# Refining a minibinder against a flavodoxin-like protein

The surface our binder covers is made mostly of loops and the helices beside them, with nonpolar side chains exposed among charged and polar ones. It belongs to a flavodoxin-like domain-containing protein from Actinomycetes, and the minibinder is a helical chain of 75 residues.

Target sequence: MRTVIVYESMFGNTEHVARAVAAGFESAGSVTAVLDVAAAGPGVLADCDVLVVGGPTHGFSMSRRSTRDSAVQQGAAPAHAPTGLREWLDGLDAAGKPHVAAAVFDTRIDKVRHLPGSAARRAVKRLRRRGLVMLDHPTSFYVTDLKGPLADGETERAHAWGRRLAEMAGATPSGVTS

Starting binder: SEKRERLVREVKEALKRVKETGDSKLFIKPMRRLIEETEDTEEVHKIQLRLKLEFIEIMPIDVSGLKKLIRAVLK

This is the structural model for those sequences.
């Protein structure tokens, strides 16, 4: 099984989650690649059984250039500002890839977790419009504030989720939930 | 639009009640309706961020990084 994880991360927390999810996939025997949105080229789905995407929730949705510029003002690397998960998904070509199963995660601030809005829920809509079928519900991982750190136990939860996704994909040749 | 203006007004009314009662749950349903029933544009996103910031400032929630991010976007 070949898995590609594509993430946007402004302060390293979403990257940390992405790498923990990858470790979960690898513990189940997946060959797994972990790519920043800036490095994930057009050929990413060519030899891919499972696509996992993740990004931070900014306000109520995926980031926009304006919110990424604000993150840069607070110390995020300027190289992260031009492209986020939204832009990467808008350019994704999944035509002819109905065999690729997908999953989505986001990072959200724990202290306001009960408020509505999720980058992962918005990303699911984008993936479904491109014909990809979801392995699981969009899943949130929590940080203490904008810059982190991750809340206690989230690394372990991300690893366990990655392992479960790999088991779901391996148990079903088409590996999908609707 | 008239629908957007009504939904924003409902959130502002909910914020007033949260401030008066301390019941933060009153914000959730009106805010969800606004998010779900308006366009996913930069203009609408800024309106939503302003309302979220008002909520955070009424409730003593220590999320200084989030507040700074929103304030810079709204500037």
């Amino acid at each position: 099984m070949r898995t590609v994880i594509v993430y946007e991360s402004m302060f390293g927390n979403t990257e940390h989650v992405a790498r923990a999810v990858a470790a979960g996939f690898e513990s189940a025997g997946s060959v797994t690649a972990v790519l920043d949105v800036a490095a994930a080229g057009p050929g990413v789905l060519a030899d891919c059984d499972v696509l996992v995407v993740g990004g931070p929730t900014h306000g109520f949705s995926m980031s926009r250039r304006s919110t990424r510029d604000s993150a840069v003002q607070q110390g995020a690397a300027p190289a992260h500002a031009p492209t986020g998960l939204r832009e990467w998904l808008d350019g994704l070509d999944a035509a002819g890839k109905p065999h690729v199963a997908a999953a989505v995660f986001d990072t959200r601030i724990d202290k306001v977790r009960h408020l509505p809005g999720s980058a992962a829920r918005r990303a699911v809509k984008r993936l479904r419009r491109r014909g990809l079928v979801m392995l699981d519900h969009p899943t949130s991982f929590y940080v203490t504030d904008l810059k982190g750190p991750l809340a206690d136990g989230e690394t372990e939860r991300a690893h366990a989720w990655g392992r479960r996704l790999a088991e779901m994909a391996g148990a079903t040749p088409s590996g999908v939930t609707s | 639009s008239e629908k957007r203006e009504r939904l924003v007004r409902e959130v502002k009314e909910a914020l007033k009640r949260v401030k008066e009662t301390g019941d933060s749950k009153l914000f959730i349903k009106p805010m969800r309706r606004l998010i779900e029933e308006t366009e996913d544009t930069e203009e609408v996103h800024k309106i939503q961020l302003r309302l979220k910031l008002e909520f955070i400032e009424i409730m003593p929630i220590d999320v200084s990084g989030l507040k700074k991010l929103i304030r810079a976007v709204l500037k």

Binder helices 2 and 3 lie across target F60, L115 and P116. The loop between them faces a group of target arginines, while helix 4 runs past target T67, S70, D145 and L146.

All structures and binding changes here come from computation, with no laboratory measurement. Each round makes one or two swaps in the working design, the best binder so far, and is compared with it.

## Round 1: L49→H

With L49→H in place, predicted binding falls sharply. The leucine, in binder helix 3, only grazes target G59 and T67, whereas histidine presses against G59. Binder H45 loses its hydrogen bond to the backbone of target H58, and binder S64 and G65 lose backbone hydrogen bonds to target D145 and Q74, respectively. The polar ring may unsettle how the binder sits. Leucine stays.

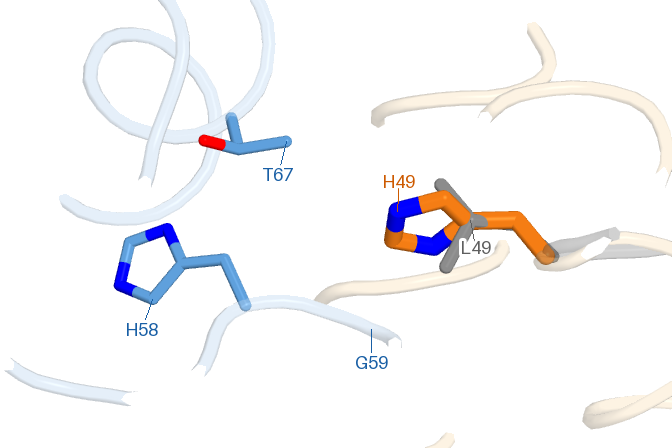
L49→H near target H58, G59 and T67, with the old side chain in gray, the new one in orange and target residues in blue. Throughout, dashed lines are the polar contacts of just the one model drawn; a bond that most other predictions lack is treated as absent in the text.

## Round 2: T41→K

Our model estimates that T41→K greatly diminishes binding. The threonine sits in the loop before binder helix 3, in marginal contact with target R64. The lysine variant cannot be placed reliably on the target, so its contacts are unknown. A long, positive side chain may be unwelcome near arginines, through size or charge. We keep threonine.

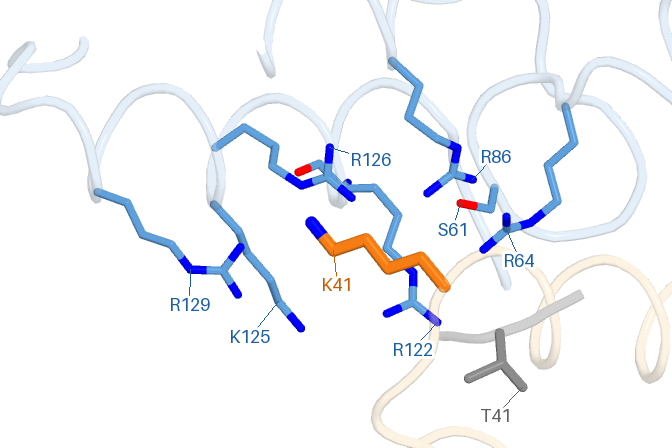
T41→K laid onto the earlier design's pose, near target R64, R86, R122 and R126.

## Round 3: M31→Y and D40→Q

If M31→Y and D40→Q are tested together, the variant should come out behind the working design. In binder helix 2, methionine rests on target F60 and P116, while tyrosine retains only P116. In the loop, glutamine keeps the aspartate's backbone hydrogen bond to target R64 and leans on R122, but gives up the salt bridges to R64, R86 and R126. Binder H45 also loses its bond to target H58. Either swap could be responsible, and neither is kept.

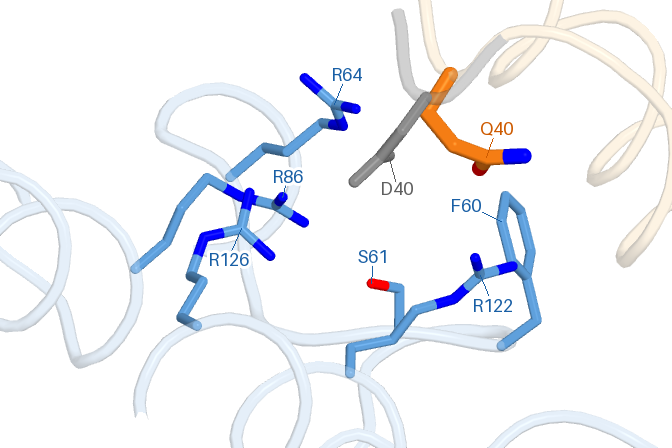
D40→Q among target R64, R86, R122 and R126.

## Round 4: E42→D

Assessed against the target, the E42→D variant is predicted to bind far less strongly than the working design. Early in binder helix 3, glutamate lies along target R64, forms a salt bridge with it and hydrogen-bonds to S66. The aspartate variant yields no trustworthy binding arrangement. Since the charge is unchanged, the likely cause is its shorter reach or its weaker preference for helices. Glutamate remains.

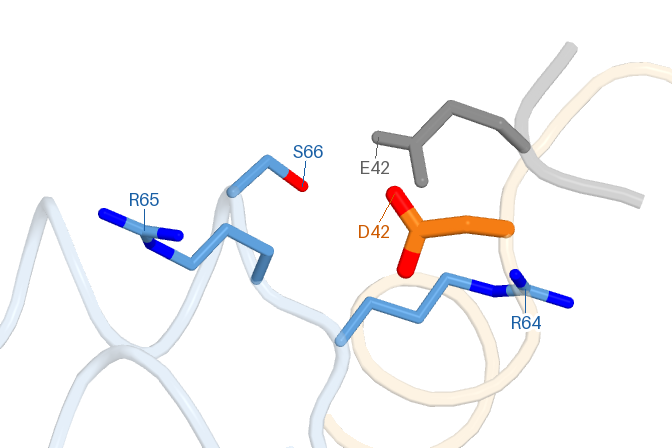
E42→D laid onto the earlier design's pose, beside target R64, R65 and S66.

## Round 5: L69→F

With L69→F in place, computed binding rises. The leucine in binder helix 4 contacts target T67 and L146, and its backbone hydrogen-bonds to S70. Phenylalanine preserves all of this and also packs against H58, S70 and A71. The broader nonpolar side chain appears to fill the site better, although binder G65 loses its backbone bond to target Q74. F69 joins the working design.

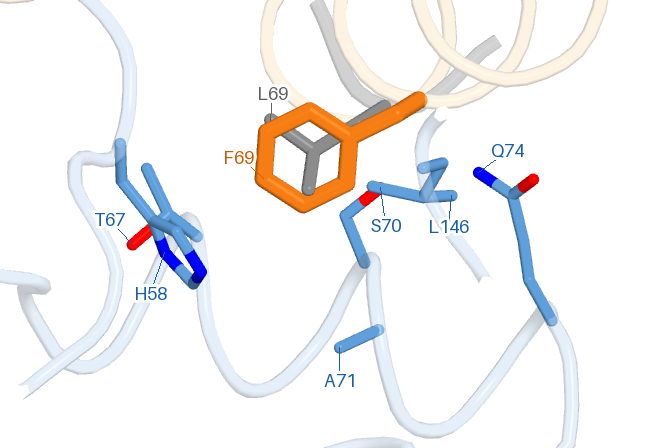
L69→F among target H58, T67, S70, A71 and L146.

## Round 6: F69→R

Our model estimates a large loss of binding for F69→R. Arginine hydrogen-bonds to target H58 and the backbone of T67, and lies against A71, Q74 and L146. However, the ring's packing on H58, T67 and S70 disappears, as does the bond from binder H45 to target H58. The new hydrogen bonds probably cannot repay the cost of partly burying a charge. We retain F69.

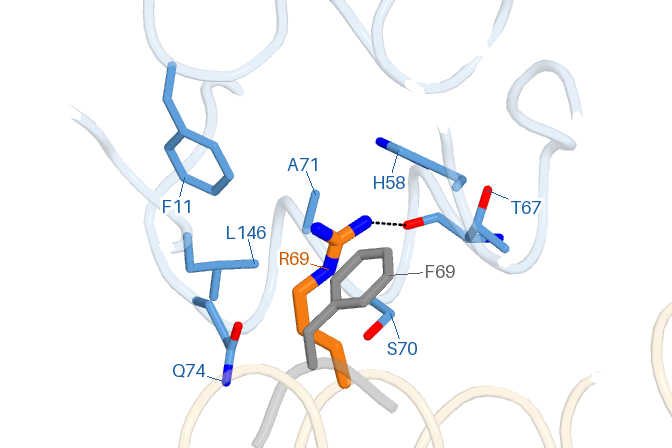
F69→R near target H58, T67, A71, Q74 and L146.

## Round 7: T41→L

If T41→L is tested, it should finish far behind the working design. Threonine's light touch on target R64 gives way to a complex too uncertain to interpret. Leucine is uncharged, so repulsion cannot explain both this result and the lysine one. Both replacements are larger and lack the hydroxyl, suggesting that the binder loop needs threonine to hold its shape or fit. T41 is left alone.

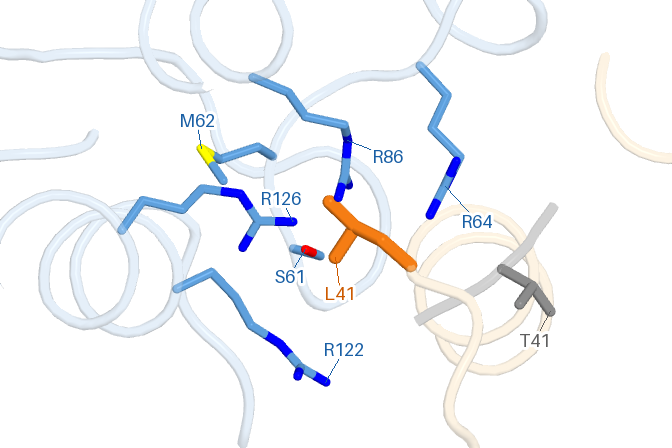
T41→L laid onto the earlier design's pose, near target S61, M62, R64 and R86.

## Round 8: M31→I

The M31→I variant is predicted to bind the target more strongly than the working design. Isoleucine touches the same target residues as methionine, F60 and P116. Elsewhere, binder E42, H45 and L49 gain packing against target R64, H58 and G59, respectively. The compact, less flexible side chain may let the neighboring helix settle closer, though its own contacts do not explain the gain. I31 is carried forward.

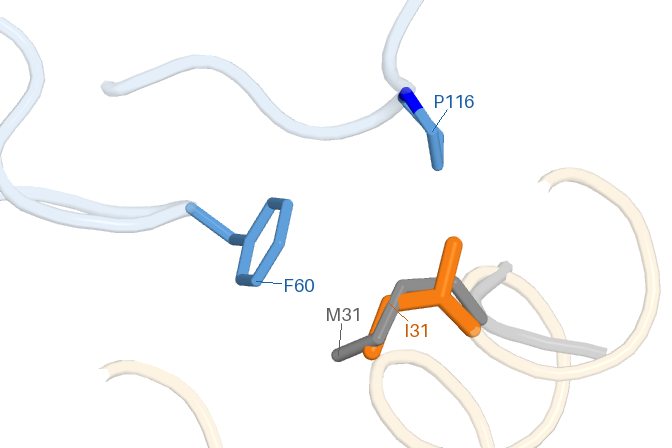
M31→I against target F60 and P116.

## Round 9: F69→N

With F69→N in place, expected binding drops. Asparagine hydrogen-bonds to target S70 and the backbone of T67, but of the ring's packing partners it keeps only L146. Binder H45 again loses its bond to target H58. As with arginine, polar bonds seem a poor trade for nonpolar bulk here. Phenylalanine stays.

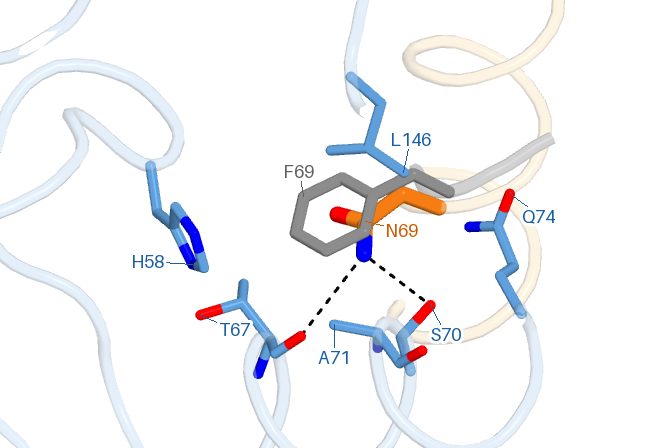
F69→N near target H58, T67, S70 and L146.

## Round 10: R32→E

Our model estimates that R32→E leaves binding about the same. Both side chains, in binder helix 2, rest on target P116. Reversing the charge matters little, which suggests that the contact relies on the carbon stem they share. The working design keeps R32.

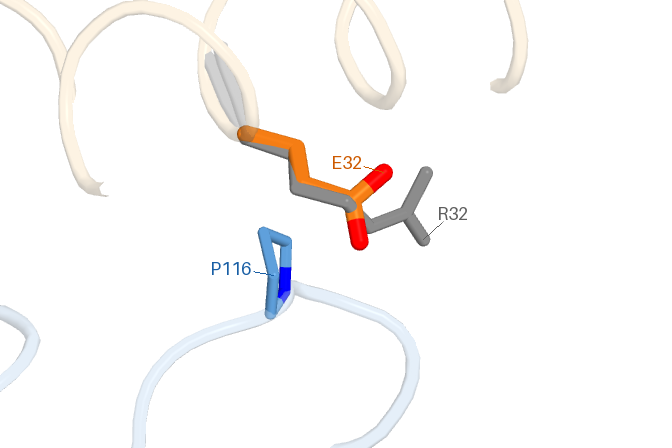
R32→E beside target P116.

## Round 11: K52→F and L66→E

If K52→F and L66→E are tested together, the variant should come out ahead of the working design. In binder helix 3, lysine hydrogen-bonds to the backbone of target G59 and lies on F60 and L115. Phenylalanine gives up that bond but packs against G59, F60, V112 and L115, a largely nonpolar patch.

In helix 4, glutamate preserves the leucine's contact with target I109 and its backbone bond to D145, while bringing a like charge close to that aspartate. The ring is chemically the more plausible source of the gain, but the pair does not separate the effects. Both swaps enter the working design.

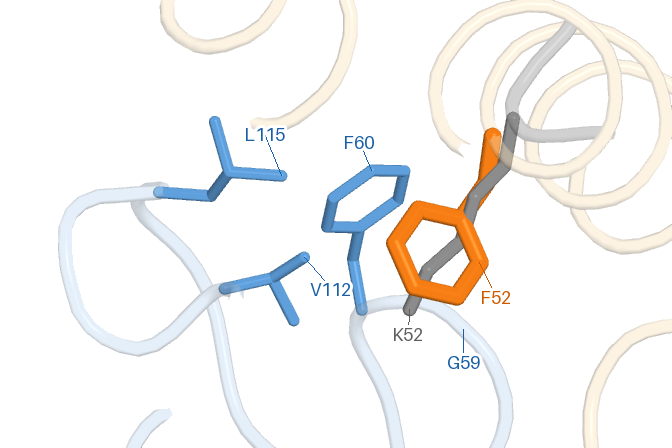
K52→F among target G59, F60, V112 and L115.

## Round 12: R32→H and F69→M

The variant carrying R32→H and F69→M is predicted to bind about as strongly as the working design. Histidine maintains the contact with target P116. Methionine still packs on target H58 and L146 and keeps the backbone bond to S70, but no longer packs on T67, S70 or A71. Binder E36 meanwhile gains a salt bridge to target K125. Methionine may be an adequate nonpolar substitute, or other changes may mask a loss. Neither swap is adopted.

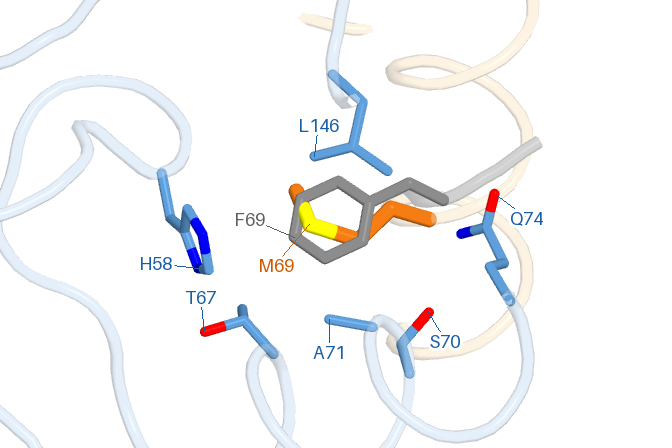
F69→M near target H58, T67, S70, A71 and L146.

## Round 13: F52→E

With F52→E in place, modelled binding falls steeply. Glutamate hydrogen-bonds to the backbone of target G59 and still touches F60, but leaves V112 and L115. Helix 4 suffers too, as binder S64 loses its backbone bond to target D145. A negative charge probably suits this nonpolar patch badly. F52 remains.

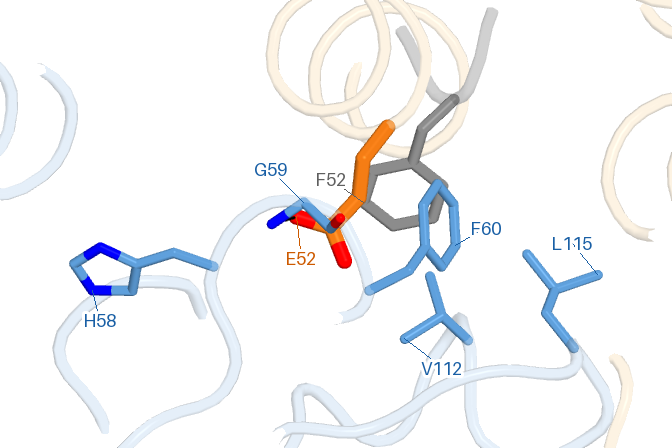
F52→E near target G59, F60, V112 and L115.

## Round 14: F52→H

Our model estimates little change in binding for F52→H. Histidine continues to pack on target F60 and V112, though it loses G59 and L115. Set beside the glutamate result, this suggests that a flat, largely uncharged ring is enough, even a somewhat polar one. We stay with phenylalanine.

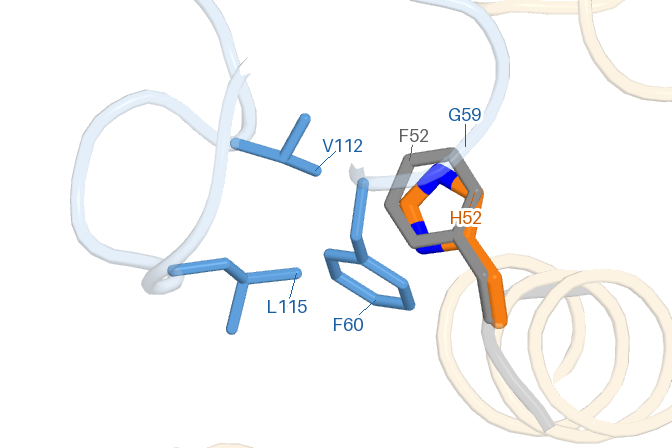
F52→H near target G59, F60, V112 and L115.

## Round 15: D40→E

If D40→E is tested, it should come out roughly level with the working design. The longer acid keeps the backbone bond to target R64 and the salt bridges to R86 and R126, while exchanging the R64 bridge for one to R122. These flexible arginines seem able to accommodate either length. Aspartate is retained.

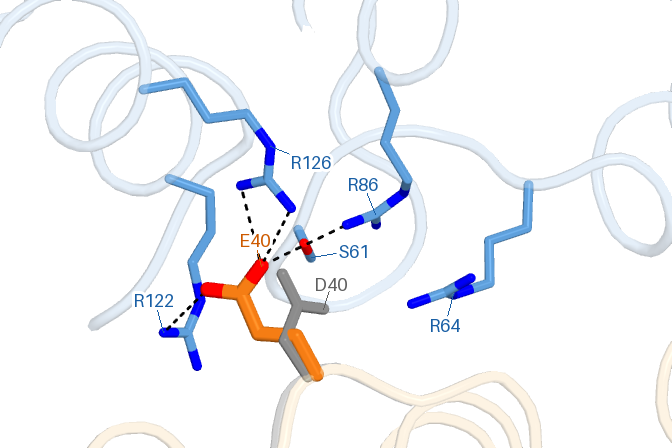
D40→E among target R64, R86, R122 and R126.

## Round 16: F55→Y

The F55→Y variant has about the same predicted affinity as the working design. In binder helix 3, phenylalanine rests on target L115. Tyrosine preserves that contact and adds packing and a hydrogen bond with target H114. The bond may merely replace one that H114 could make with water. F55 stays.

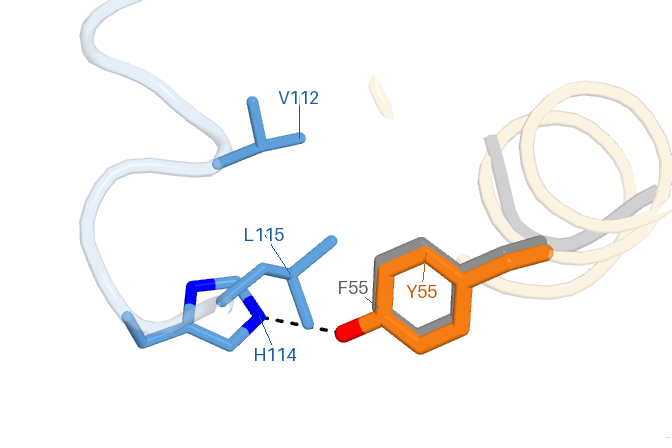
F55→Y near target V112, H114 and L115.

## The final design

The best design overall comes from round 11 and carries M31→I, K52→F, L66→E and L69→F. It is predicted to bind far better than the starting binder, with a confidently modelled interface.

Final binder: SEKRERLVREVKEALKRVKETGDSKLFIKPIRRLIEETEDTEEVHKIQLRLFLEFIEIMPIDVSGEKKFIRAVLK

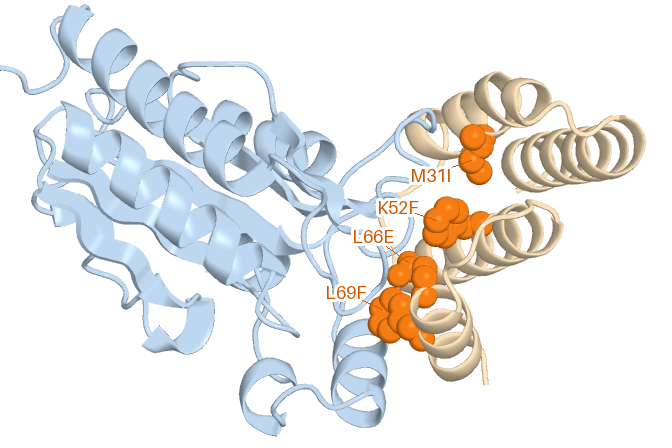
The whole final complex, with the target in pale blue, the binder in pale orange and the side chains that differ from the start as orange spheres.

## What this target wants from a binder

The predictions favor nonpolar cover over target F60, V112, L115 and P116. Binder position 31 does best with isoleucine, and position 52 with a ring, either phenylalanine or histidine, while glutamate there is strongly disfavored. Binder F27, I35 and F55 complete the cover. Positions 32 and 55 tolerate the changes tried.

At binder position 69, the predictions favor a large nonpolar side chain between target H58 and L146. Phenylalanine improves on leucine, and methionine may serve. Arginine and asparagine are best avoided despite their added hydrogen bonds. Nearby, the backbone of binder residues 64 to 66 hydrogen-bonds to target D145, though the value of the E66 side chain itself is unresolved.

Facing the target's arginines, the modelled interface uses an acid of either length at binder position 40, and prefers glutamate to aspartate at 42. It also favors leaving T41 and L49 alone, although both start with little target contact. Finally, the hydrogen bond from binder H45 to the backbone of target H58 looks worth preserving, since its loss repeatedly accompanies weaker predicted binding.